# Side-chain substitutions in a nanobody against TonB

A surface made of a proline-rich loop and exposed β-strands poses two chemical problems for a binder. Proline rings offer no hydrogen-bond donor and are recognized largely by shape, whereas strand edges call for precisely aligned polar partners. The nanobody considered here faced such a site on protein TonB from Alteromonadales.

Target sequence: MKYIITTLTSLFLLTACSTTHLPDSPNSTLIMPSPAEYPIKSVREKIEGSVTMSFDVDTSGKPVNIKVIKAEPVKIFDKAAIRSLSKWRYAPKVVNGIAVVDEDLEMTIDFNLAK

Starting nanobody sequence: EVQLVESGGGLVQPGGSLRLSCAASGFTFGDYHMSWVRQAPGKGLEWIGVIWTGGARAYNPSLKSLVTISRDNSKNTLYLQMNSLRAEDTATYYCARMDMRGNGGLYIGLRIWGQGTTVTVSS

Predicted starting complex, target first:
């Protein structure tokens, strides 16, 4: 506590070095892969599959512009996959100290029944 | 005490295959989402993939063709199957339990880690 107050005077001089710029990051970095819920009908019917999606990561680290680019089987898992990816979180791409949109990322979610 | 113990690492030739195991104890294994991560020498952590409790999986796209994650809840064991191994796959491989109580991020949420098992792919 006391060192914080003393270093705040020195930190104010050092905060000229601790700028508002973010450390550069050439790629978005996954923080949280929120679960994909297995559709109940597909569990009951023992259907397995996969969904491949394209997306961007915005400057706040959220997936946006999510598009299904491949699904097998068609339409069975799309909604569950999109719902999951839309809740994923990333640390954003940073160029020259500024968060930027990271475009044209790809993700596949596989649906396999657990034992 | 919550514990994760990785095994199955070792020396393998390029093009070879290897299956890693992660034995879990001290918690109800089937209630937790699980992940694999790796760290190559001199590099940062690289996410391999996740397997959720319901069986859905997602993989790092750069590794998707090389890896398969599975789990056997009756044996409290997580698996990583690796095929067509290359020199760049040389790393220490860790299993991790995702924290369901949610302090947010992947590496924040992976508070319980194993000691790791080292895979060396000799070219």
């Amino acid at each position: 506590m006391k060192y914080i107050i003393t270093t705040l005077t020195s930190l104010f001089l050092l905060t000229a070095c601790s700028t508002t710029h973010l450390p550069d990051s050439p790629n978005s970095t996954l923080i949280m892969p929120s679960p994909a819920e297995y559709p109940i009908k597909s569990v009951r019917e023992k259907i397995e599959g996969s969904v491949t999606m394209s997306f961007d990561v915005d400057t706040s680290g959220k997936p946006v512009n999510i598009k299904v680019i491949k699904a097998e089987p068609v339409k069975i898992f799309d909604k569950a996959a999109i719902r999951s990816l839309s809740k994923w979180r990333y640390a954003p791409k940073v160029v020259n100290g500024i968060a930027v949109v990271d475009e044209d990322l790809e993700m596949t979610i596989d649906f396999n029944l657990a034992k | 005490e919550v514990q994760l113990v990785e095994s199955g690492g070792g020396l393998v030739q390029p093009g070879g295959s290897l299956r890693l195991s992660c034995a879990a104890s001290g918690f109800t294994f089937g209630d937790y989402h699980m992940s694999w991560v790796r760290q190559a020498p001199g590099k940062g952590l690289e996410w391999i993939g996740v397997i959720w409790t319901g069986g859905a999986r997602a993989y790092n796209p750069s590794l998707k063709s090389l890896v398969t994650i599975s789990r056997d809840n009756s044996k409290n064991t997580l698996y990583l199957q690796m095929n067509s191994l290359r020199a760049e796959d040389t790393a220490t491989y860790y299993c991790a339990r995702m924290d369901m109580r949610g302090n947010g991020g992947l590496y924040i949420g992976l508070r319980i880690w194993g000691q790791g098992t080292t895979v060396t792919v000799s070219s």

All structures and binding outcomes described here were computed, not measured. Residues are numbered sequentially along each chain, not by an antibody convention.

In the starting model, binder residues H33, V50, W52 and M98 gathered around the target loop running from P33 to A36. The binder's W47 lay against target L30, W88 and M107, while its R57 paired backbone to backbone with target D110. Each mutant was compared with the parent sequence, meaning the best design up to that point.

## W52L and Y59F

With W52L and Y59F made together, binding was predicted to be much poorer. In CDR2, W52 had hydrogen-bonded to the backbone of target P33 and rested against P33, S34, P35, A36 and W88, whereas binder Y59 had only grazed the target. The mutant could not be placed reliably. Leucine lacks the broad face and NH donor of an indole, a plausible cause, although the two substitutions were not separated.

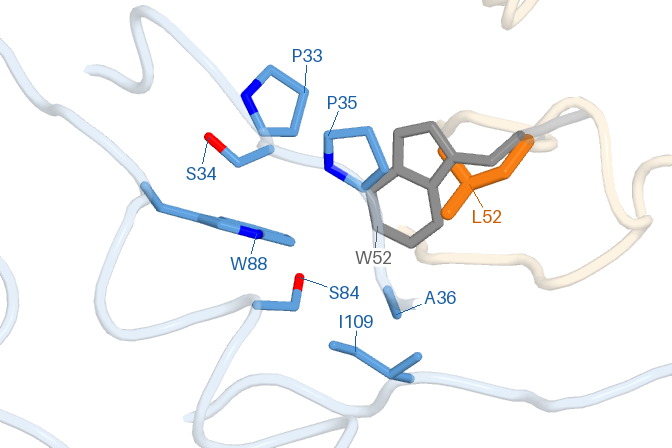
W52L overlaid on the parent pose near target P33 to A36 and W88, with the old side chain gray, the new one orange and target residues blue. These views use one predicted model apiece and draw its polar contacts as dashes; only those that persist from model to model count as bonds in the text.

## G55Q

The computed effect of G55Q on binding was negative. G55 of CDR2 had brushed target D110 and N112, and the glutamine mutant had no dependable binding geometry. Those faint contacts did not explain the loss.

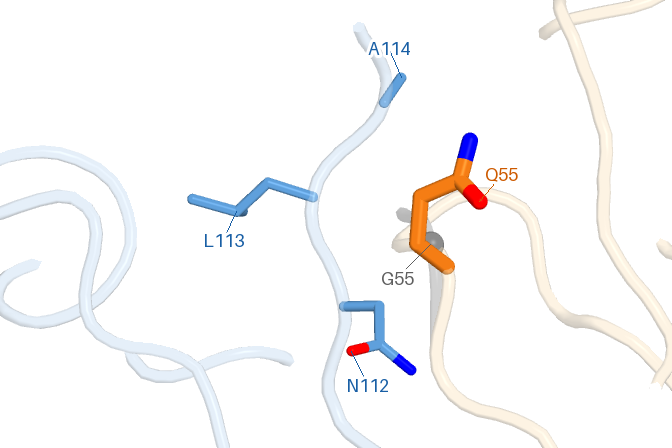
G55Q beside target N112, L113 and A114.

## V50I

As a variant of the parent sequence, V50I was predicted to be a far weaker binder. V50 of CDR2 had sat against the ring of target P33, and with isoleucine the model of the complex became uncertain. One extra methylene group may have been more than this space could hold.

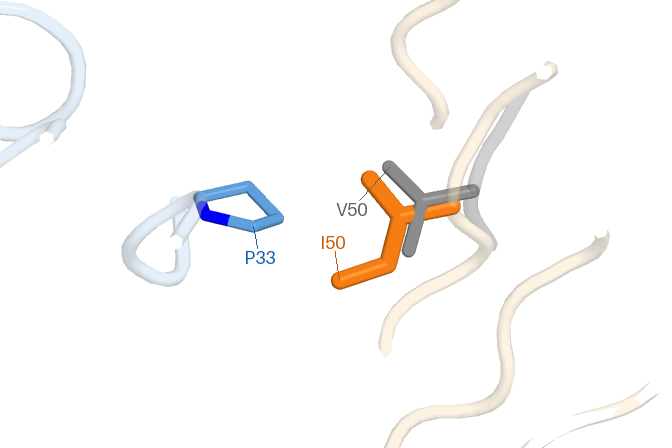
V50I beside target P33.

## I108P

The I108P mutant was expected to bind much more avidly than the parent sequence. I108 in CDR3 had made no persistent target contact, but proline settled against target I31. Its ring suited that nonpolar strand residue and may also have steadied CDR3 by restricting backbone rotation. I108P was carried forward.

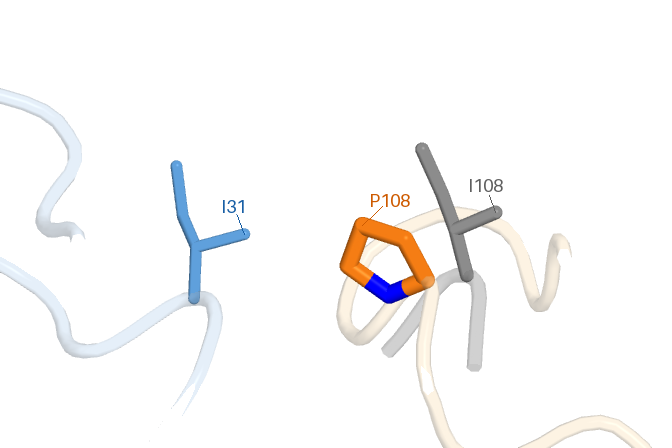
I108P beside target I31.

## V50L

The computed verdict on V50L was greatly reduced binding. Valine's contact with target P33 gave way to a complex with no well-defined arrangement. Since leucine and isoleucine branch differently yet both fared badly, their added volume was the likelier problem.

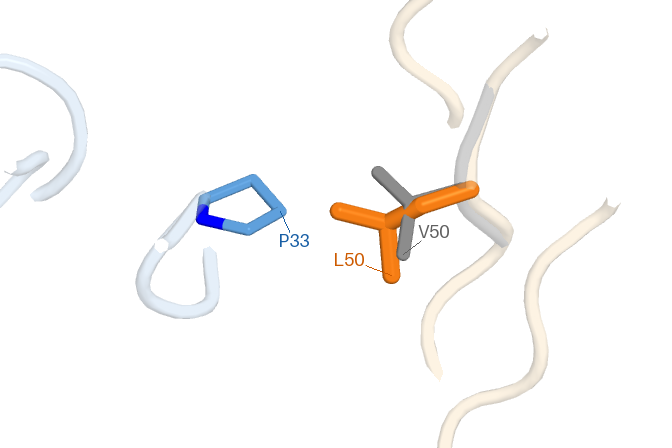
V50L overlaid on the parent pose beside target P33.

## A56F

When A56F was made, predicted binding was much poorer. The methyl group of A56 in CDR2 had nestled against target F111. A second aromatic ring might in principle stack there, but no credible complex emerged, suggesting that it lacked room.

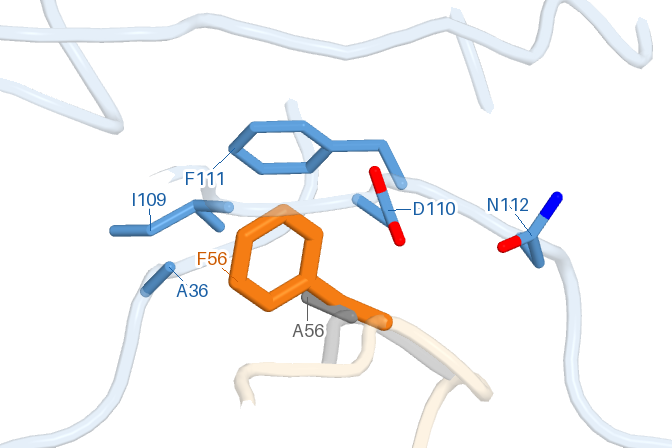
A56F overlaid on the parent pose near target A36 and I109 to N112.

## G55S

The modelled effect of G55S was strongly negative. Glycine had lightly touched target D110, N112, L113 and A114, and serine kept all but the L113 contact. So small a change did not account for so large a penalty.

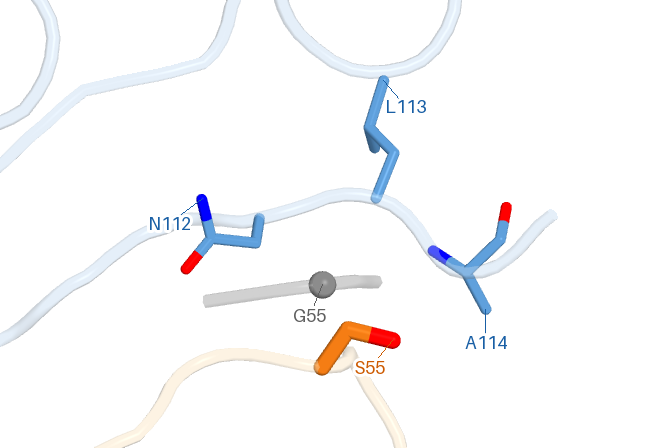
G55S beside target N112, L113 and A114.

## A56G and Y107F

The variant combining A56G and Y107F was computed to be a far weaker binder, and its position on the target was unresolved. Glycine removed the methyl group that had met target F111. Phenylalanine removed the hydroxyl from Y107 in CDR3, which had lain against target L30 and I31. Either loss could have been responsible.

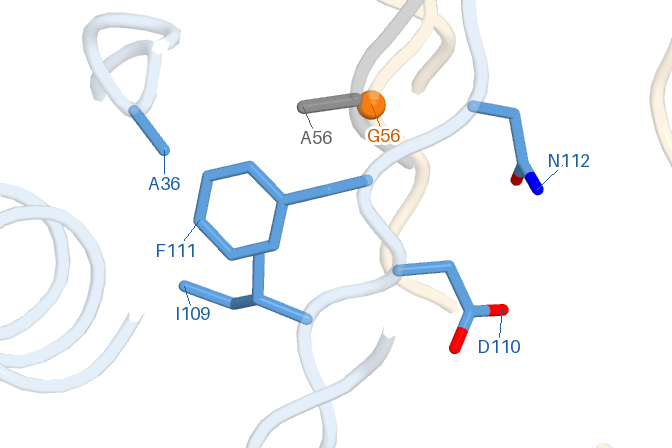
A56G near target A36 and I109 to N112.

## G55L

The G55L mutant was expected to bind about as well as the parent sequence. Leucine replaced glycine's glancing contacts with nonpolar packing against target L113, but binder R57 lost its packing against target N112. The gain and loss may have cancelled, and the substitution was not retained. Size alone therefore could not explain the results with serine and glutamine.

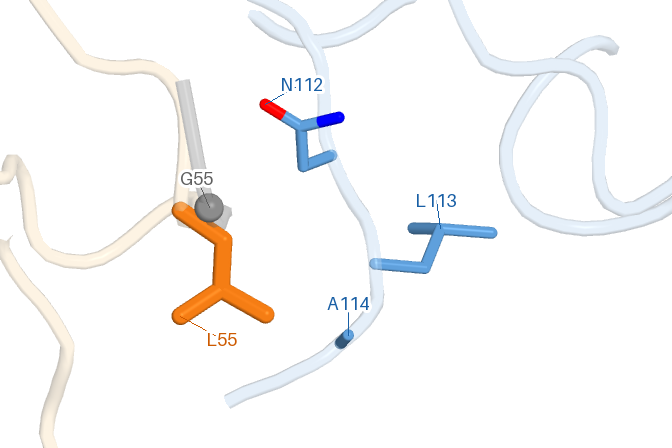
G55L beside target N112, L113 and A114.

## V50F and W52M

The predicted verdict on V50F with W52M was sharply reduced binding, and no trustworthy pose was found. Phenylalanine added bulk where valine had met target P33. Methionine removed the indole that had hydrogen-bonded to the target loop and, in this parent, reached both target W88 and I109. Both changes were plausibly harmful, but their shares were unknown.

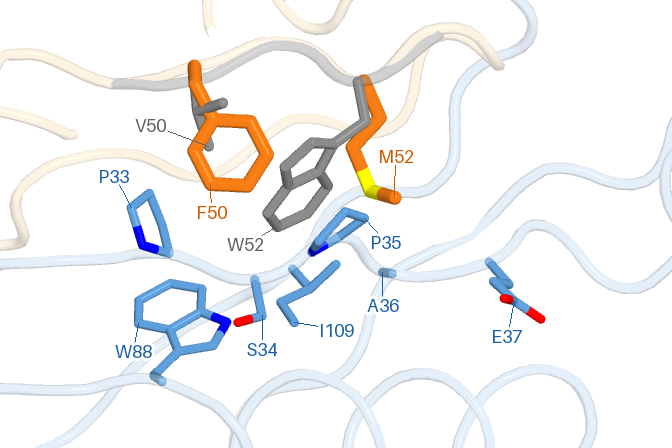
V50F and W52M overlaid on the parent pose near target P33 to E37, W88 and I109.

## A56K and L106V

With A56K and L106V introduced, binding was predicted to be much poorer. Binder A56 had pressed against target F111, whereas L106 in CDR3 had only skimmed target I31 in this parent. The mutant had no reliable placement. A long, charged lysine seemed ill suited to alanine's nonpolar niche, although valine may also have contributed.

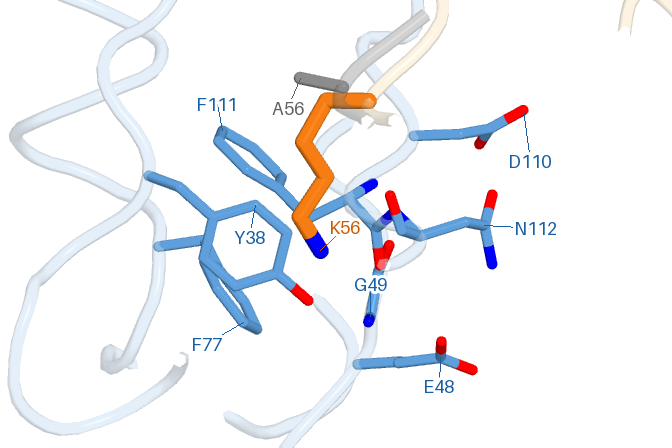
A56K overlaid on the parent pose near target residues including Y38, E48, F77 and F111.

## W52N

The computed effect of W52N was strongly negative, and the binding geometry became uncertain. Asparagine can donate a hydrogen bond, as tryptophan had to target P33, but it is too small to span the target loop, W88 and I109. This single substitution supported the inference that the large ring mattered.

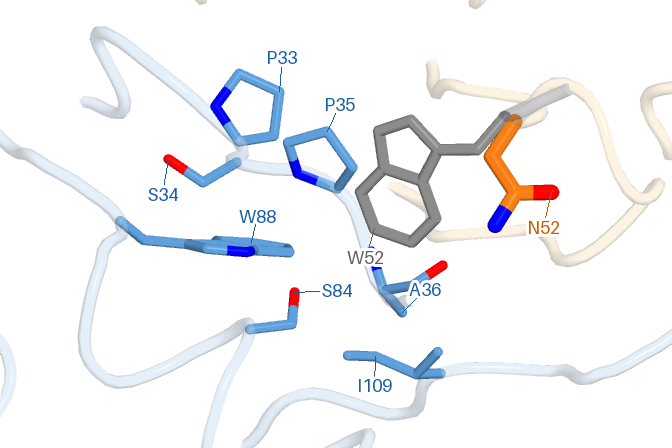
W52N overlaid on the parent pose near target P33 to A36, W88 and I109.

## A56H

As a variant of the parent sequence, A56H was modelled as a far weaker binder. No convincing interface replaced the one in which alanine had met target F111. Like phenylalanine, histidine probably fitted poorly where a methyl group had sufficed.

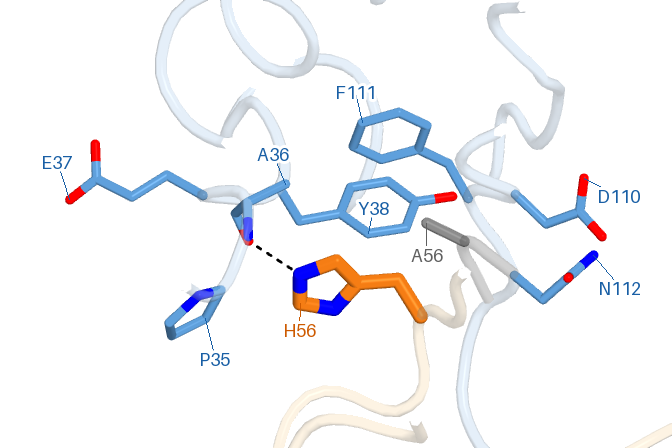
A56H near target P35 to Y38 and D110 to N112.

## T53D

The T53D mutant was expected to bind less avidly than the parent sequence. At this CDR2 position, threonine and aspartate alike made only marginal contact with target A114. Elsewhere, binder P108 lost its packing against target I31, so the cost may have been indirect.

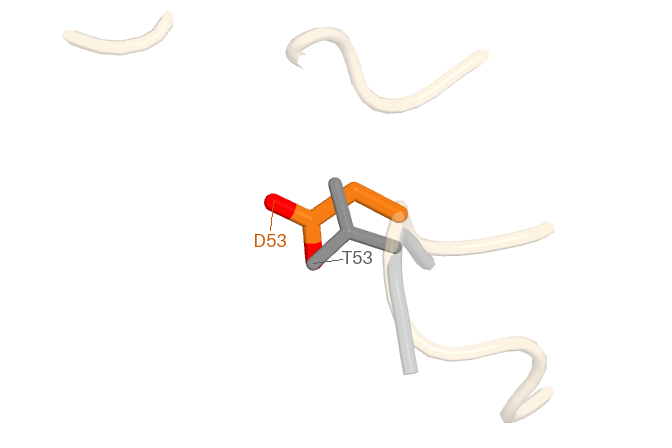
T53D, with no target residue close enough to be drawn.

## Y59R and G105P

The computed verdict on Y59R with G105P was greatly improved binding. Y59 in CDR2 had merely grazed target M107, T108 and D110, whereas arginine formed a salt bridge with D110. Binder W47 also gained packing against target M107 relative to the parent. Neither glycine nor proline at CDR3 position 105 made a lasting target contact. The charge pair offered the most visible explanation, but proline may have stiffened its loop, and neither substitution was tested alone. Both were carried forward.

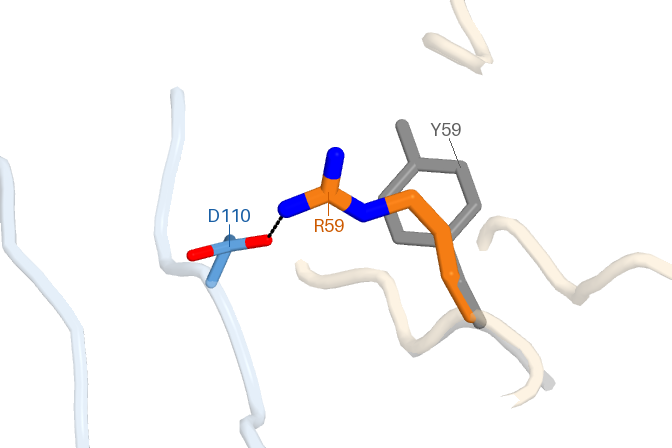
Y59R beside target D110.

## A56N and P108S

When A56N and P108S were made, predicted binding was much poorer. Asparagine kept alanine's contact with target F111, reached Y38 and hydrogen-bonded to the target backbone at A36 and N112. Binder R57 also gained a hydrogen bond to target N112. Serine, however, lost the contact that P108 had made with target M32 in this parent. Losing proline or burying a polar amide may have outweighed the new bonds, but the pair could not distinguish these causes.

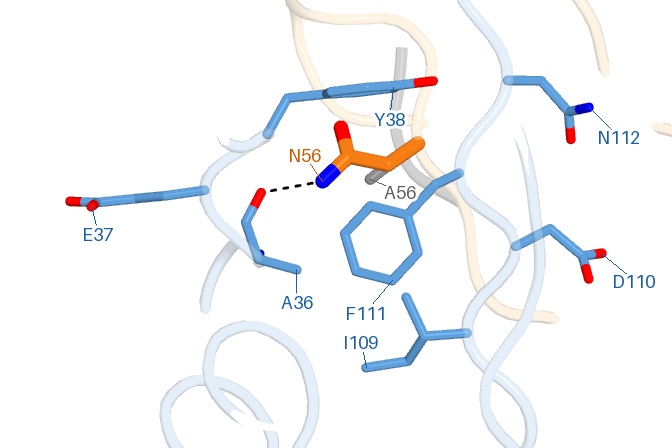
A56N near target A36 to Y38 and I109 to N112.

## The resulting design and what the target favors

The best design carried Y59R, G105P and I108P. It was predicted to bind far better than the starting nanobody, with a confidently modelled interface.

Final sequence: EVQLVESGGGLVQPGGSLRLSCAASGFTFGDYHMSWVRQAPGKGLEWIGVIWTGGARARNPSLKSLVTISRDNSKNTLYLQMNSLRAEDTATYYCARMDMRGNGPLYPGLRIWGQGTTVTVSS

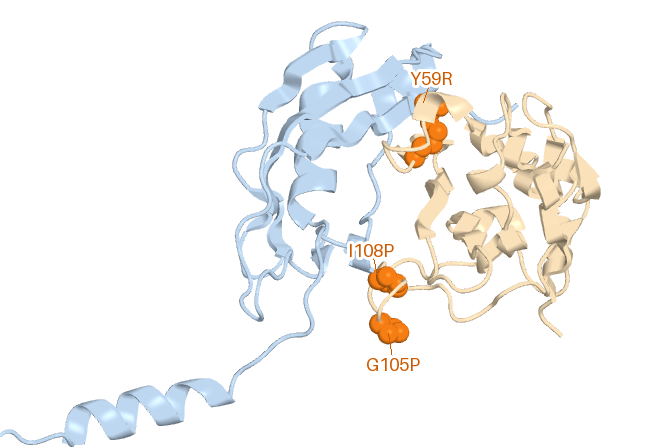
The final complex, with the target pale blue, the binder pale orange and side chains that differ from the start shown as orange spheres.

The predictions favored a closely fitted CDR2, with tryptophan at binder position 52 covering the target's proline-rich loop, valine at 50 against target P33 and alanine at 56 against target F111. Binder H33, W47, A58, P61 and M98 supplied further packing, and R57 paired with the target strand, although none of these was varied. Proline was preferred at binder position 108, beside target I31 and M32, as was arginine at 59, opposite target D110, in combination with proline at 105.

The predictions disfavored enlarging binder V50, replacing W52, placing rings at 56, introducing serine or glutamine at 55, and putting aspartate at 53. Overall, they favored preserving the snug nonpolar contacts and adding complementary shape or charge at positions that had scarcely engaged the target.